# Editing a minibinder against sarcosine oxidase subunit gamma

The target is sarcosine oxidase subunit gamma from Alphaproteobacteria, possibly a single domain of it: MADLLRDMPLSADVIDYSELKIKPQHLGVVMVQQSDIVAKSPRDLPSFGNVMMQDGVTIFSAIPNQWLHICQLDKIDEAIANYKAKITSENIVISCMSDQYIVFEINGDQAQNLLAKGCELDLSISNFKQNSCARTLLAHLNVVIWRETDDGFKLLIDASFAAHLWLWLEGAALEFG

The starting binder has 75 residues: MSLRELFKKISKFRKRIEEALEKDDDISKEEVMELYYEMRRIIKEARKYKKNKKARKYLDELLYALFELMEKYAQ

Folding the sequences together gives this model.
Amino acid sequence: MADLLRDMPLSADVIDYSELKIKPQHLGVVMVQQSDIVAKSPRDLPSFGNVMMQDGVTIFSAIPNQWLHICQLDKIDEAIANYKAKITSENIVISCMSDQYIVFEINGDQAQNLLAKGCELDLSISNFKQNSCARTLLAHLNVVIWRETDDGFKLLIDASFAAHLWLWLEGAALEFG
Amino acid sequence: MSLRELFKKISKFRKRIEEALEKDDDISKEEVMELYYEMRRIIKEARKYKKNKKARKYLDELLYALFELMEKYAQ
């Protein structure tokens, strides 16, 4: 019963308007968490609230001492192996979370206006710069949002609520079609 | 579809959601999926009335009613 919504196929669903494009994606997700909050920040990882792009991997921290690495599904094992080779601290936990999350890609001149309909976070570029990320509520759903370009955002959501988010996005996007 | 016909469809669908919530233990997975896809059809049909405030409000209310039902099956 509970797995029904988690397993609903979203891969063929897109919104493709001239000023607004929305596409769900199932991507590789690796969580790296530092268990000792007194330790120095790891090198080559973004600070809290920031996004870094490296070697086809998007890396961000939306929770202190935790980093998510987003990549193509078929690159997940390579990403984990590469990260393990770089770790110099035994206080680091690495977890594959790909089945836990769905990513929504939102692009276009109306992307910010769409998201503003359900998000209280100020998404203006002066207050949510390129390569910023945050945990927030969108339409009462817990998401991580990050800005990749002036007109481009991504949302990370628990897979069990991806269908909820899609319905809201579909309805909210109507005025921009 | 006219605006009046859309409002009738929304009202009828909302009643169906409310009935499903009352019969919580008896609703099938297939019925939840049917309600989900019907909601998507209603959203598409509402596109003609995208500037109408009442239509948007009723659609939002319908959406959150469906969220309550779907949340029970999200696990």

The site centres on the target helix bearing A163, H164, L167, W168, E170, G171 and L174, flanked by the target's N-terminus and loop residues H140 and F161. The binder meets it with helices 2 and 3. All structures and binding effects here are computed; none are measured.

## R47H

What verdict would you give R47H for binding the target? Neutral: predicted binding is flat. Arginine on binder helix 2 rests against target Y17 and L174. The shorter histidine keeps only L174, at no apparent cost.

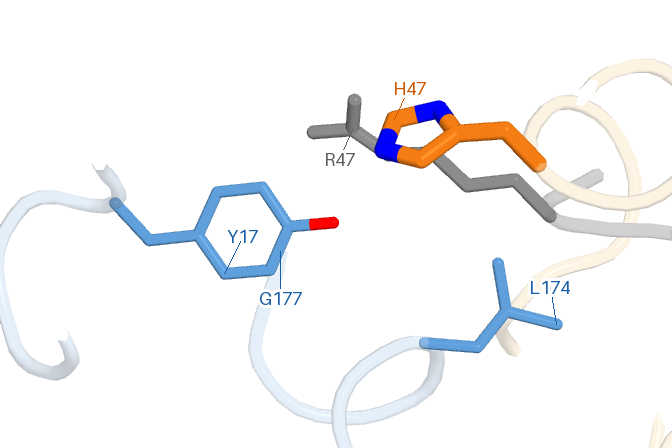
R47H beside target Y17, L174 and G177, with the old side chain gray, the new one orange and target residues blue. Here and below, any dashes link polar atoms that lie close in one sampled model; a bond that most other predictions lack is treated as absent in the text.

## L59F

Is L59F likely to make the binder stickier? No, predicted binding is about unchanged. Leucine on binder helix 3 only grazes target L174. Phenylalanine settles against G171 instead, but the new contact brings no clear benefit.

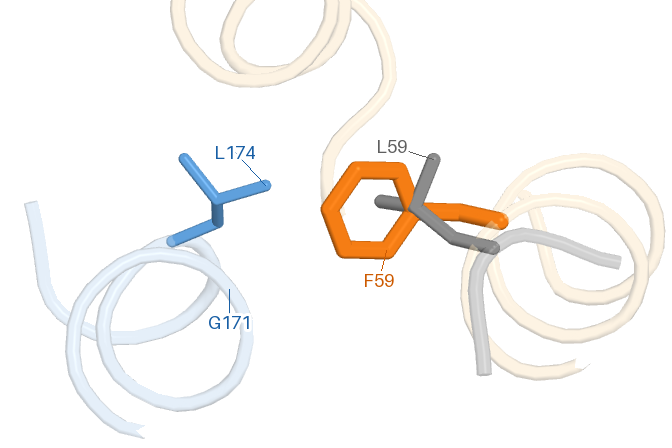
L59F with target G171 and L174.

## I43K

What does I43K do to affinity? It lowers it, in the prediction. Isoleucine on binder helix 2 covers target E170, G171 and L174, whereas lysine retains only G171. Glycine leaves a flat patch on a helix, which a branched hydrocarbon probably covers better than a flexible, charged chain.

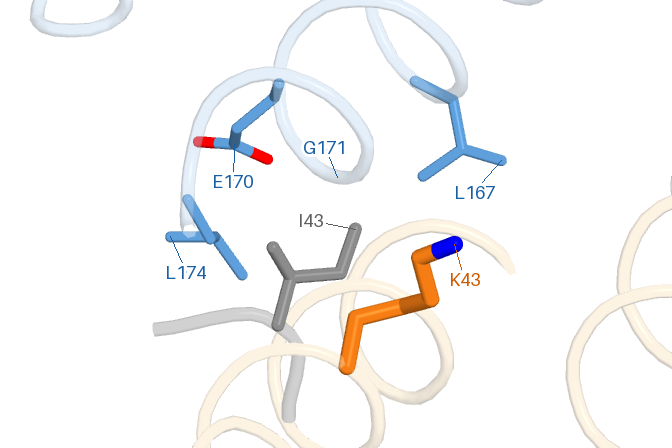
I43K with target L167, E170, G171 and L174.

## Y73A

A colleague thinks Y73A binds more poorly than the running best; is that true? No, it is predicted to bind more strongly, and the edit is kept. Both side chains, near the end of binder helix 3, touch target M1. Binder M33 gains target M8, and E71 replaces A74 against target F161. Removing the ring may let the binder settle differently.

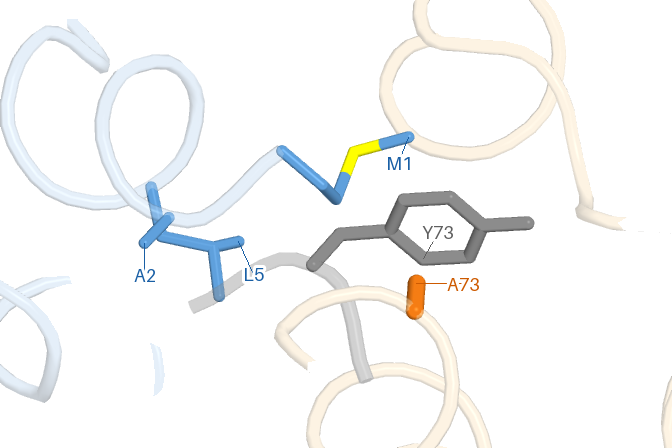
Y73A with target M1, A2 and L5.

## K29E

How would K29E change the interaction? It would weaken it, according to the model. Glutamate on binder helix 2 keeps lysine's contacts with target M1 and L4 and adds a hydrogen bond to M1's backbone. These contacts do not explain the decline.

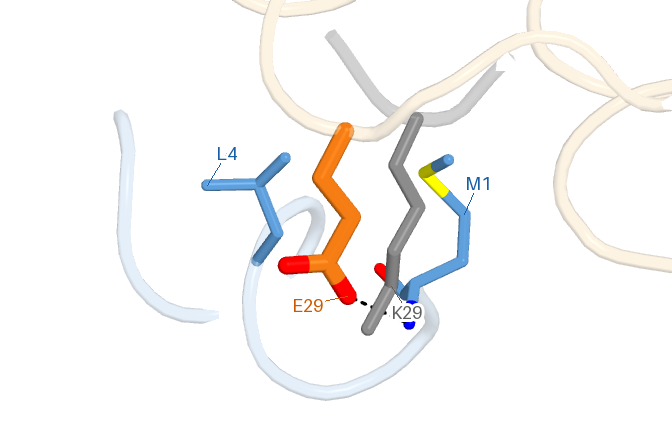
K29E with target M1 and L4.

## A46V and L66M

What is your verdict on A46V with L66M? Neutral: computed binding holds level. Valine on binder helix 2 firms up a marginal contact with target L174, while methionine on helix 3, like leucine before it, just brushes L167. Neither edit is kept.

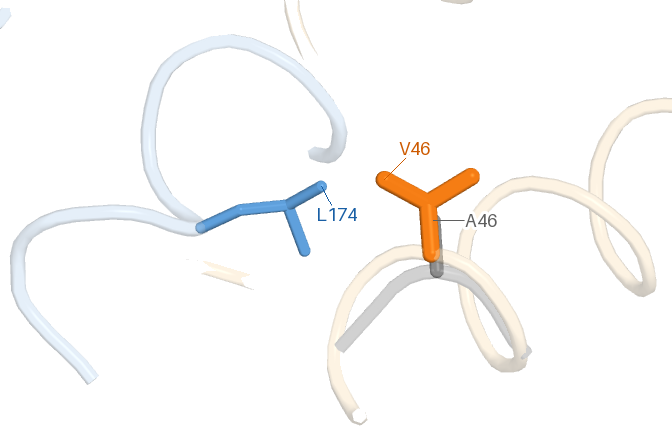
A46V with target L174.

## Y64L

Is Y64L likely to make the binder stickier? No, it is predicted to be less sticky. Tyrosine on binder helix 3 leans on target H140, but leucine finds no lasting partner, and binder F67 loses target L141. Leucine may lack the reach this loop requires.

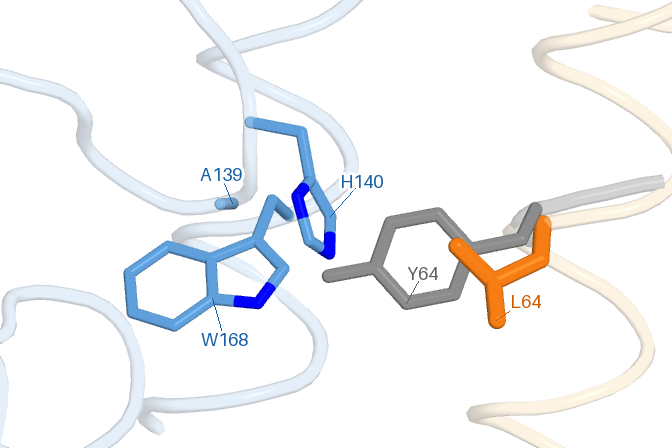
Y64L with target A139, H140 and W168.

## I43R

What does I43R do to affinity? It lowers the predicted affinity. Arginine touches target G171 and hydrogen-bonds to L167's backbone, but gives up isoleucine's contacts with E170 and L174. Like lysine, it forms no salt bridge with E170, so its charge seems a poor exchange for nonpolar coverage.

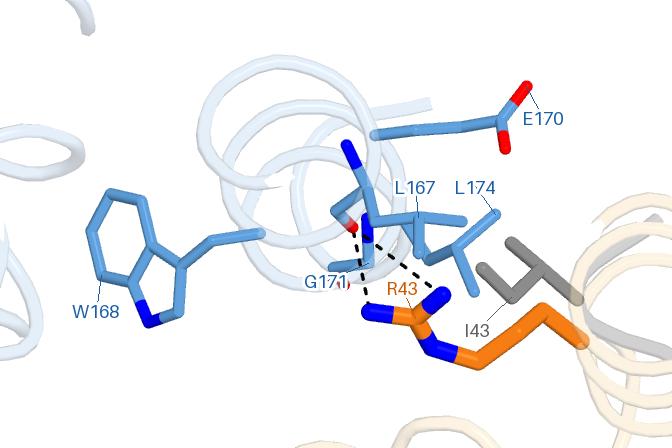
I43R with target L167, W168, E170, G171 and L174.

## M33E, R40E, I43V and A74I

Is your colleague right that M33E, R40E, I43V and A74I together bind more poorly than the running best? Yes, predicted binding is far poorer, and the mutant cannot be placed reliably on the target.

In the running best, binder M33 touches target L4 and M8, I43 covers G171, A74 skims the N-terminus, and R40 forms salt bridges with D13 and E170. Putting glutamate beside those acids plausibly causes repulsion, though no edit can be blamed individually.

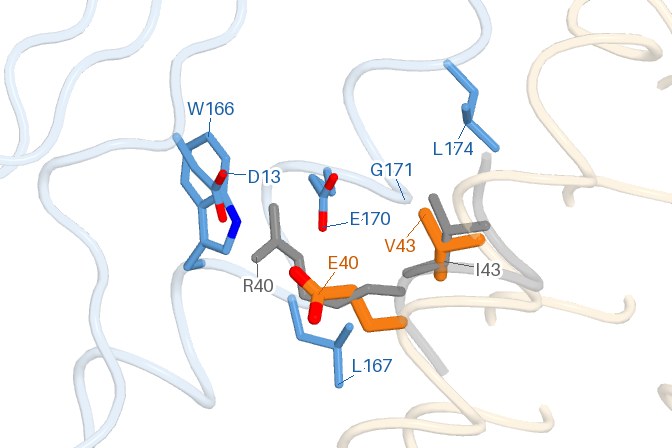
R40E and I43V with target D13, W166, L167, E170, G171 and L174.

## R47F, F67I, E68D and K72R

How would R47F, F67I, E68D and K72R change the interaction? They are predicted to strengthen it, and all four enter the running best.

Binder F47 spans target Y17, L174 and G177, where arginine was reaching only L174. On helix 3, I67 keeps target H164 and trades L141 for W168. Positions 68 and 72 have no stable target contact before or after. Better nonpolar fit is a reasonable explanation, but the credit cannot be divided.

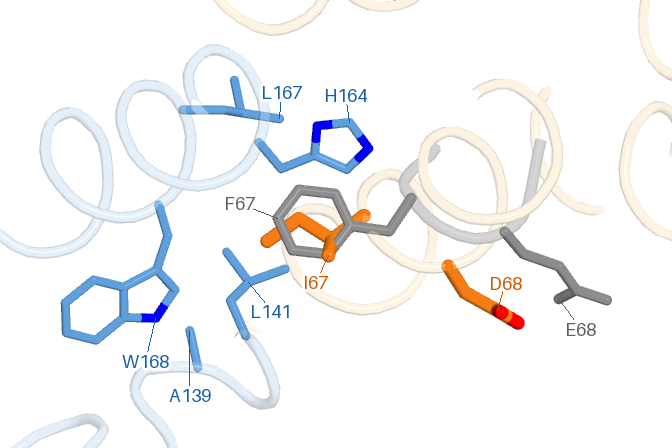
F67I and E68D with target A139, L141, H164, L167 and W168.

## E71I

What verdict does E71I deserve? Favourable: predicted binding rises, and the edit stays. Glutamate on binder helix 3 lies against target L141 and F161, with a backbone hydrogen bond to H164. Isoleucine instead nestles against H140 and L141, and binder D68 gains a hydrogen bond to H140. A hydrocarbon probably suits L141 better than an acid does.

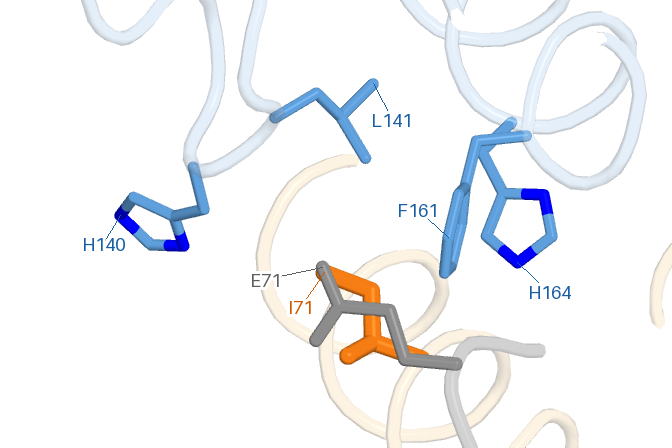
E71I with target H140, L141, F161 and H164.

## K29H, I43F, K50R and L63E

Are K29H, I43F, K50R and L63E likely to make the binder stickier? No, the model makes it less sticky. Binder H29 reaches target L4, F43 adds L167 and L174, and loop residue R50 hydrogen-bonds to G177's backbone. However, E63 loses leucine's contact with target L167, and binder F47 loses L174. An acid beside the greasy L167 may be costly, although the edit is not tested alone.

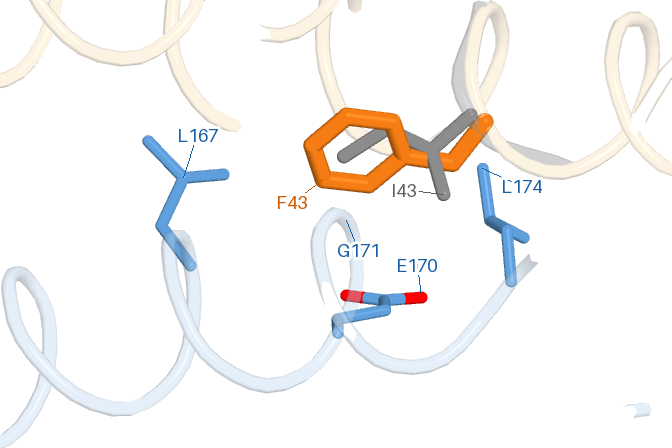
I43F with target L167, E170, G171 and L174.

## R56N, Y64W, M70N and I71S

What do R56N, Y64W, M70N and I71S do to affinity? They lower it sharply, in the prediction. Along binder helix 3, N56 still touches target E175. W64 keeps A139 and H140 and adds G118, but loses tyrosine's hydrogen bonds to W168 and the K117 backbone. N70 stays against H164 with a polar side chain, while S71 lets go of H140 and L141. Lost nonpolar packing probably contributes.

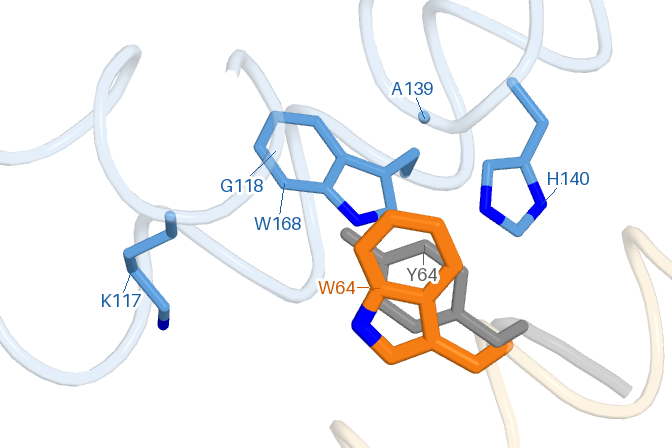
Y64W with target K117, G118, A139, H140 and W168.

## K50N and I67Q

Does K50N with I67Q bind more poorly than the running best, as your colleague suspects? Yes, the prediction agrees. Binder N50 hydrogen-bonds to the backbone of target L174 and G177 but stops packing against G177. Q67 exchanges contact with W168 for a hydrogen bond to H164's backbone, and binder D68 and I71 lose their hold around H140. The new bonds apparently fail to repay those losses.

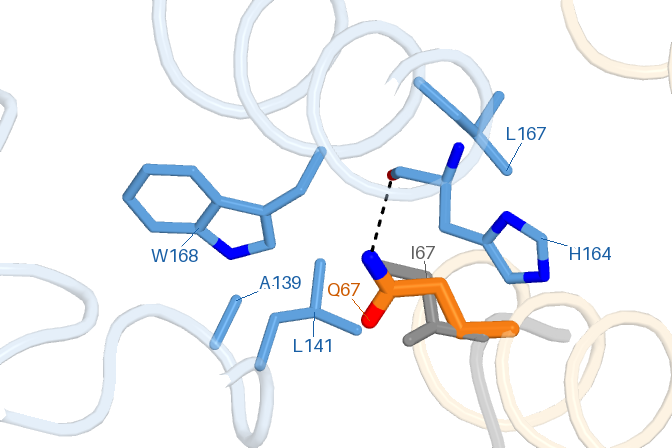
I67Q with target A139, L141, H164, L167 and W168.

## I43V and F47L

How would I43V with F47L change the interaction? It is expected to weaken it. Both binder side chains shrink: V43 keeps target G171 but loses E170, and L47 keeps L174 but loses Y17 and G177. Being nonpolar seems insufficient here without the size to cover the surface.

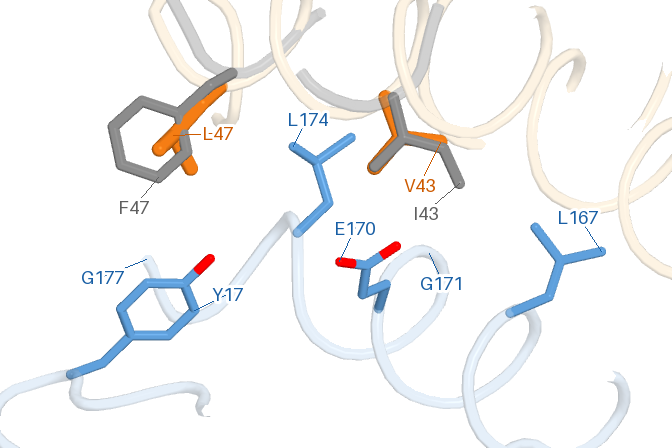
I43V and F47L with target Y17, L167, E170, G171, L174 and G177.

## K29E and Y64M

What verdict would you give K29E with Y64M? Favourable: predicted binding goes up, and both are kept. Binder E29 hydrogen-bonds to target M1's backbone, where lysine now makes only glancing contact. M64 gives up tyrosine's links to K117 and W168 but still reaches A139 and H140. Binder D60 gains a salt bridge with target K117, though it also approaches the like-charged E175.

K29E alone fared worse earlier, which points toward methionine, but the binder has since changed and neither edit is isolated here.

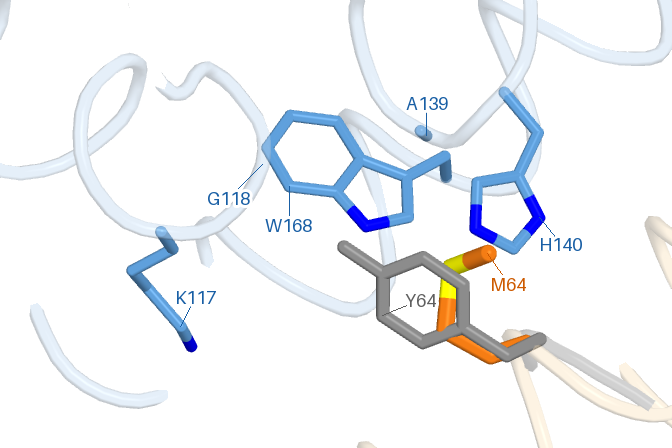
Y64M with target K117, G118, A139, H140 and W168.

## What this target wants

The best design overall carries K29E, R47F, Y64M, F67I, E68D, E71I, K72R and Y73A. It is predicted to bind far better than the start, with a confidently modelled interface: MSLRELFKKISKFRKRIEEALEKDDDISEEEVMELYYEMRRIIKEAFKYKKNKKARKYLDELLMALIDLMIRAAQ

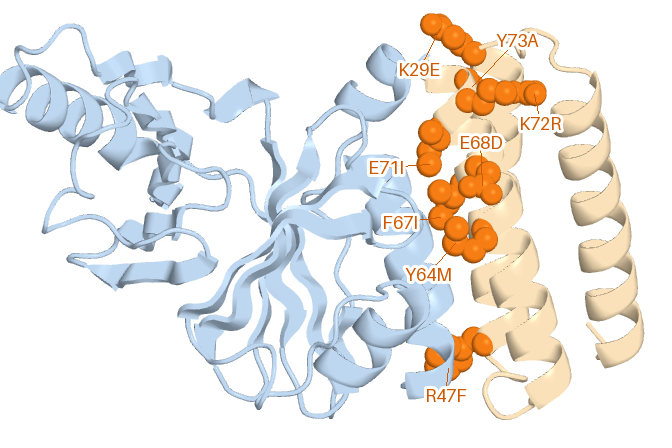
The whole final complex, with the target pale blue, the binder pale orange and side chains that differ from the start as orange spheres.

The predictions favor nonpolar coverage of the target's central helix. On binder helix 2, that means isoleucine at 43 over G171 and phenylalanine at 47 between Y17 and L174, beside Y36 and M39 on L167. On helix 3, it means L63, I67 and M70 against L167, W168 and H164.

Around this core, they favor isoleucine at binder position 71 for target H140 and L141, a side chain at 64 that reaches H140, such as methionine, and alanine over tyrosine at 73. Binder R40 and D60 pair with target D13/E170 and K117 respectively. Apart from 43, 64, 71 and 73, these preferences rest mainly on grouped edits or modelled contacts.

The predictions disfavor positive charge at 43 and leucine at 64. Less certainly, they disfavor an acid at 40, shrinking 43 and 47 together, and polar replacements at 63, 67, 70 or 71, even when these bring new hydrogen bonds.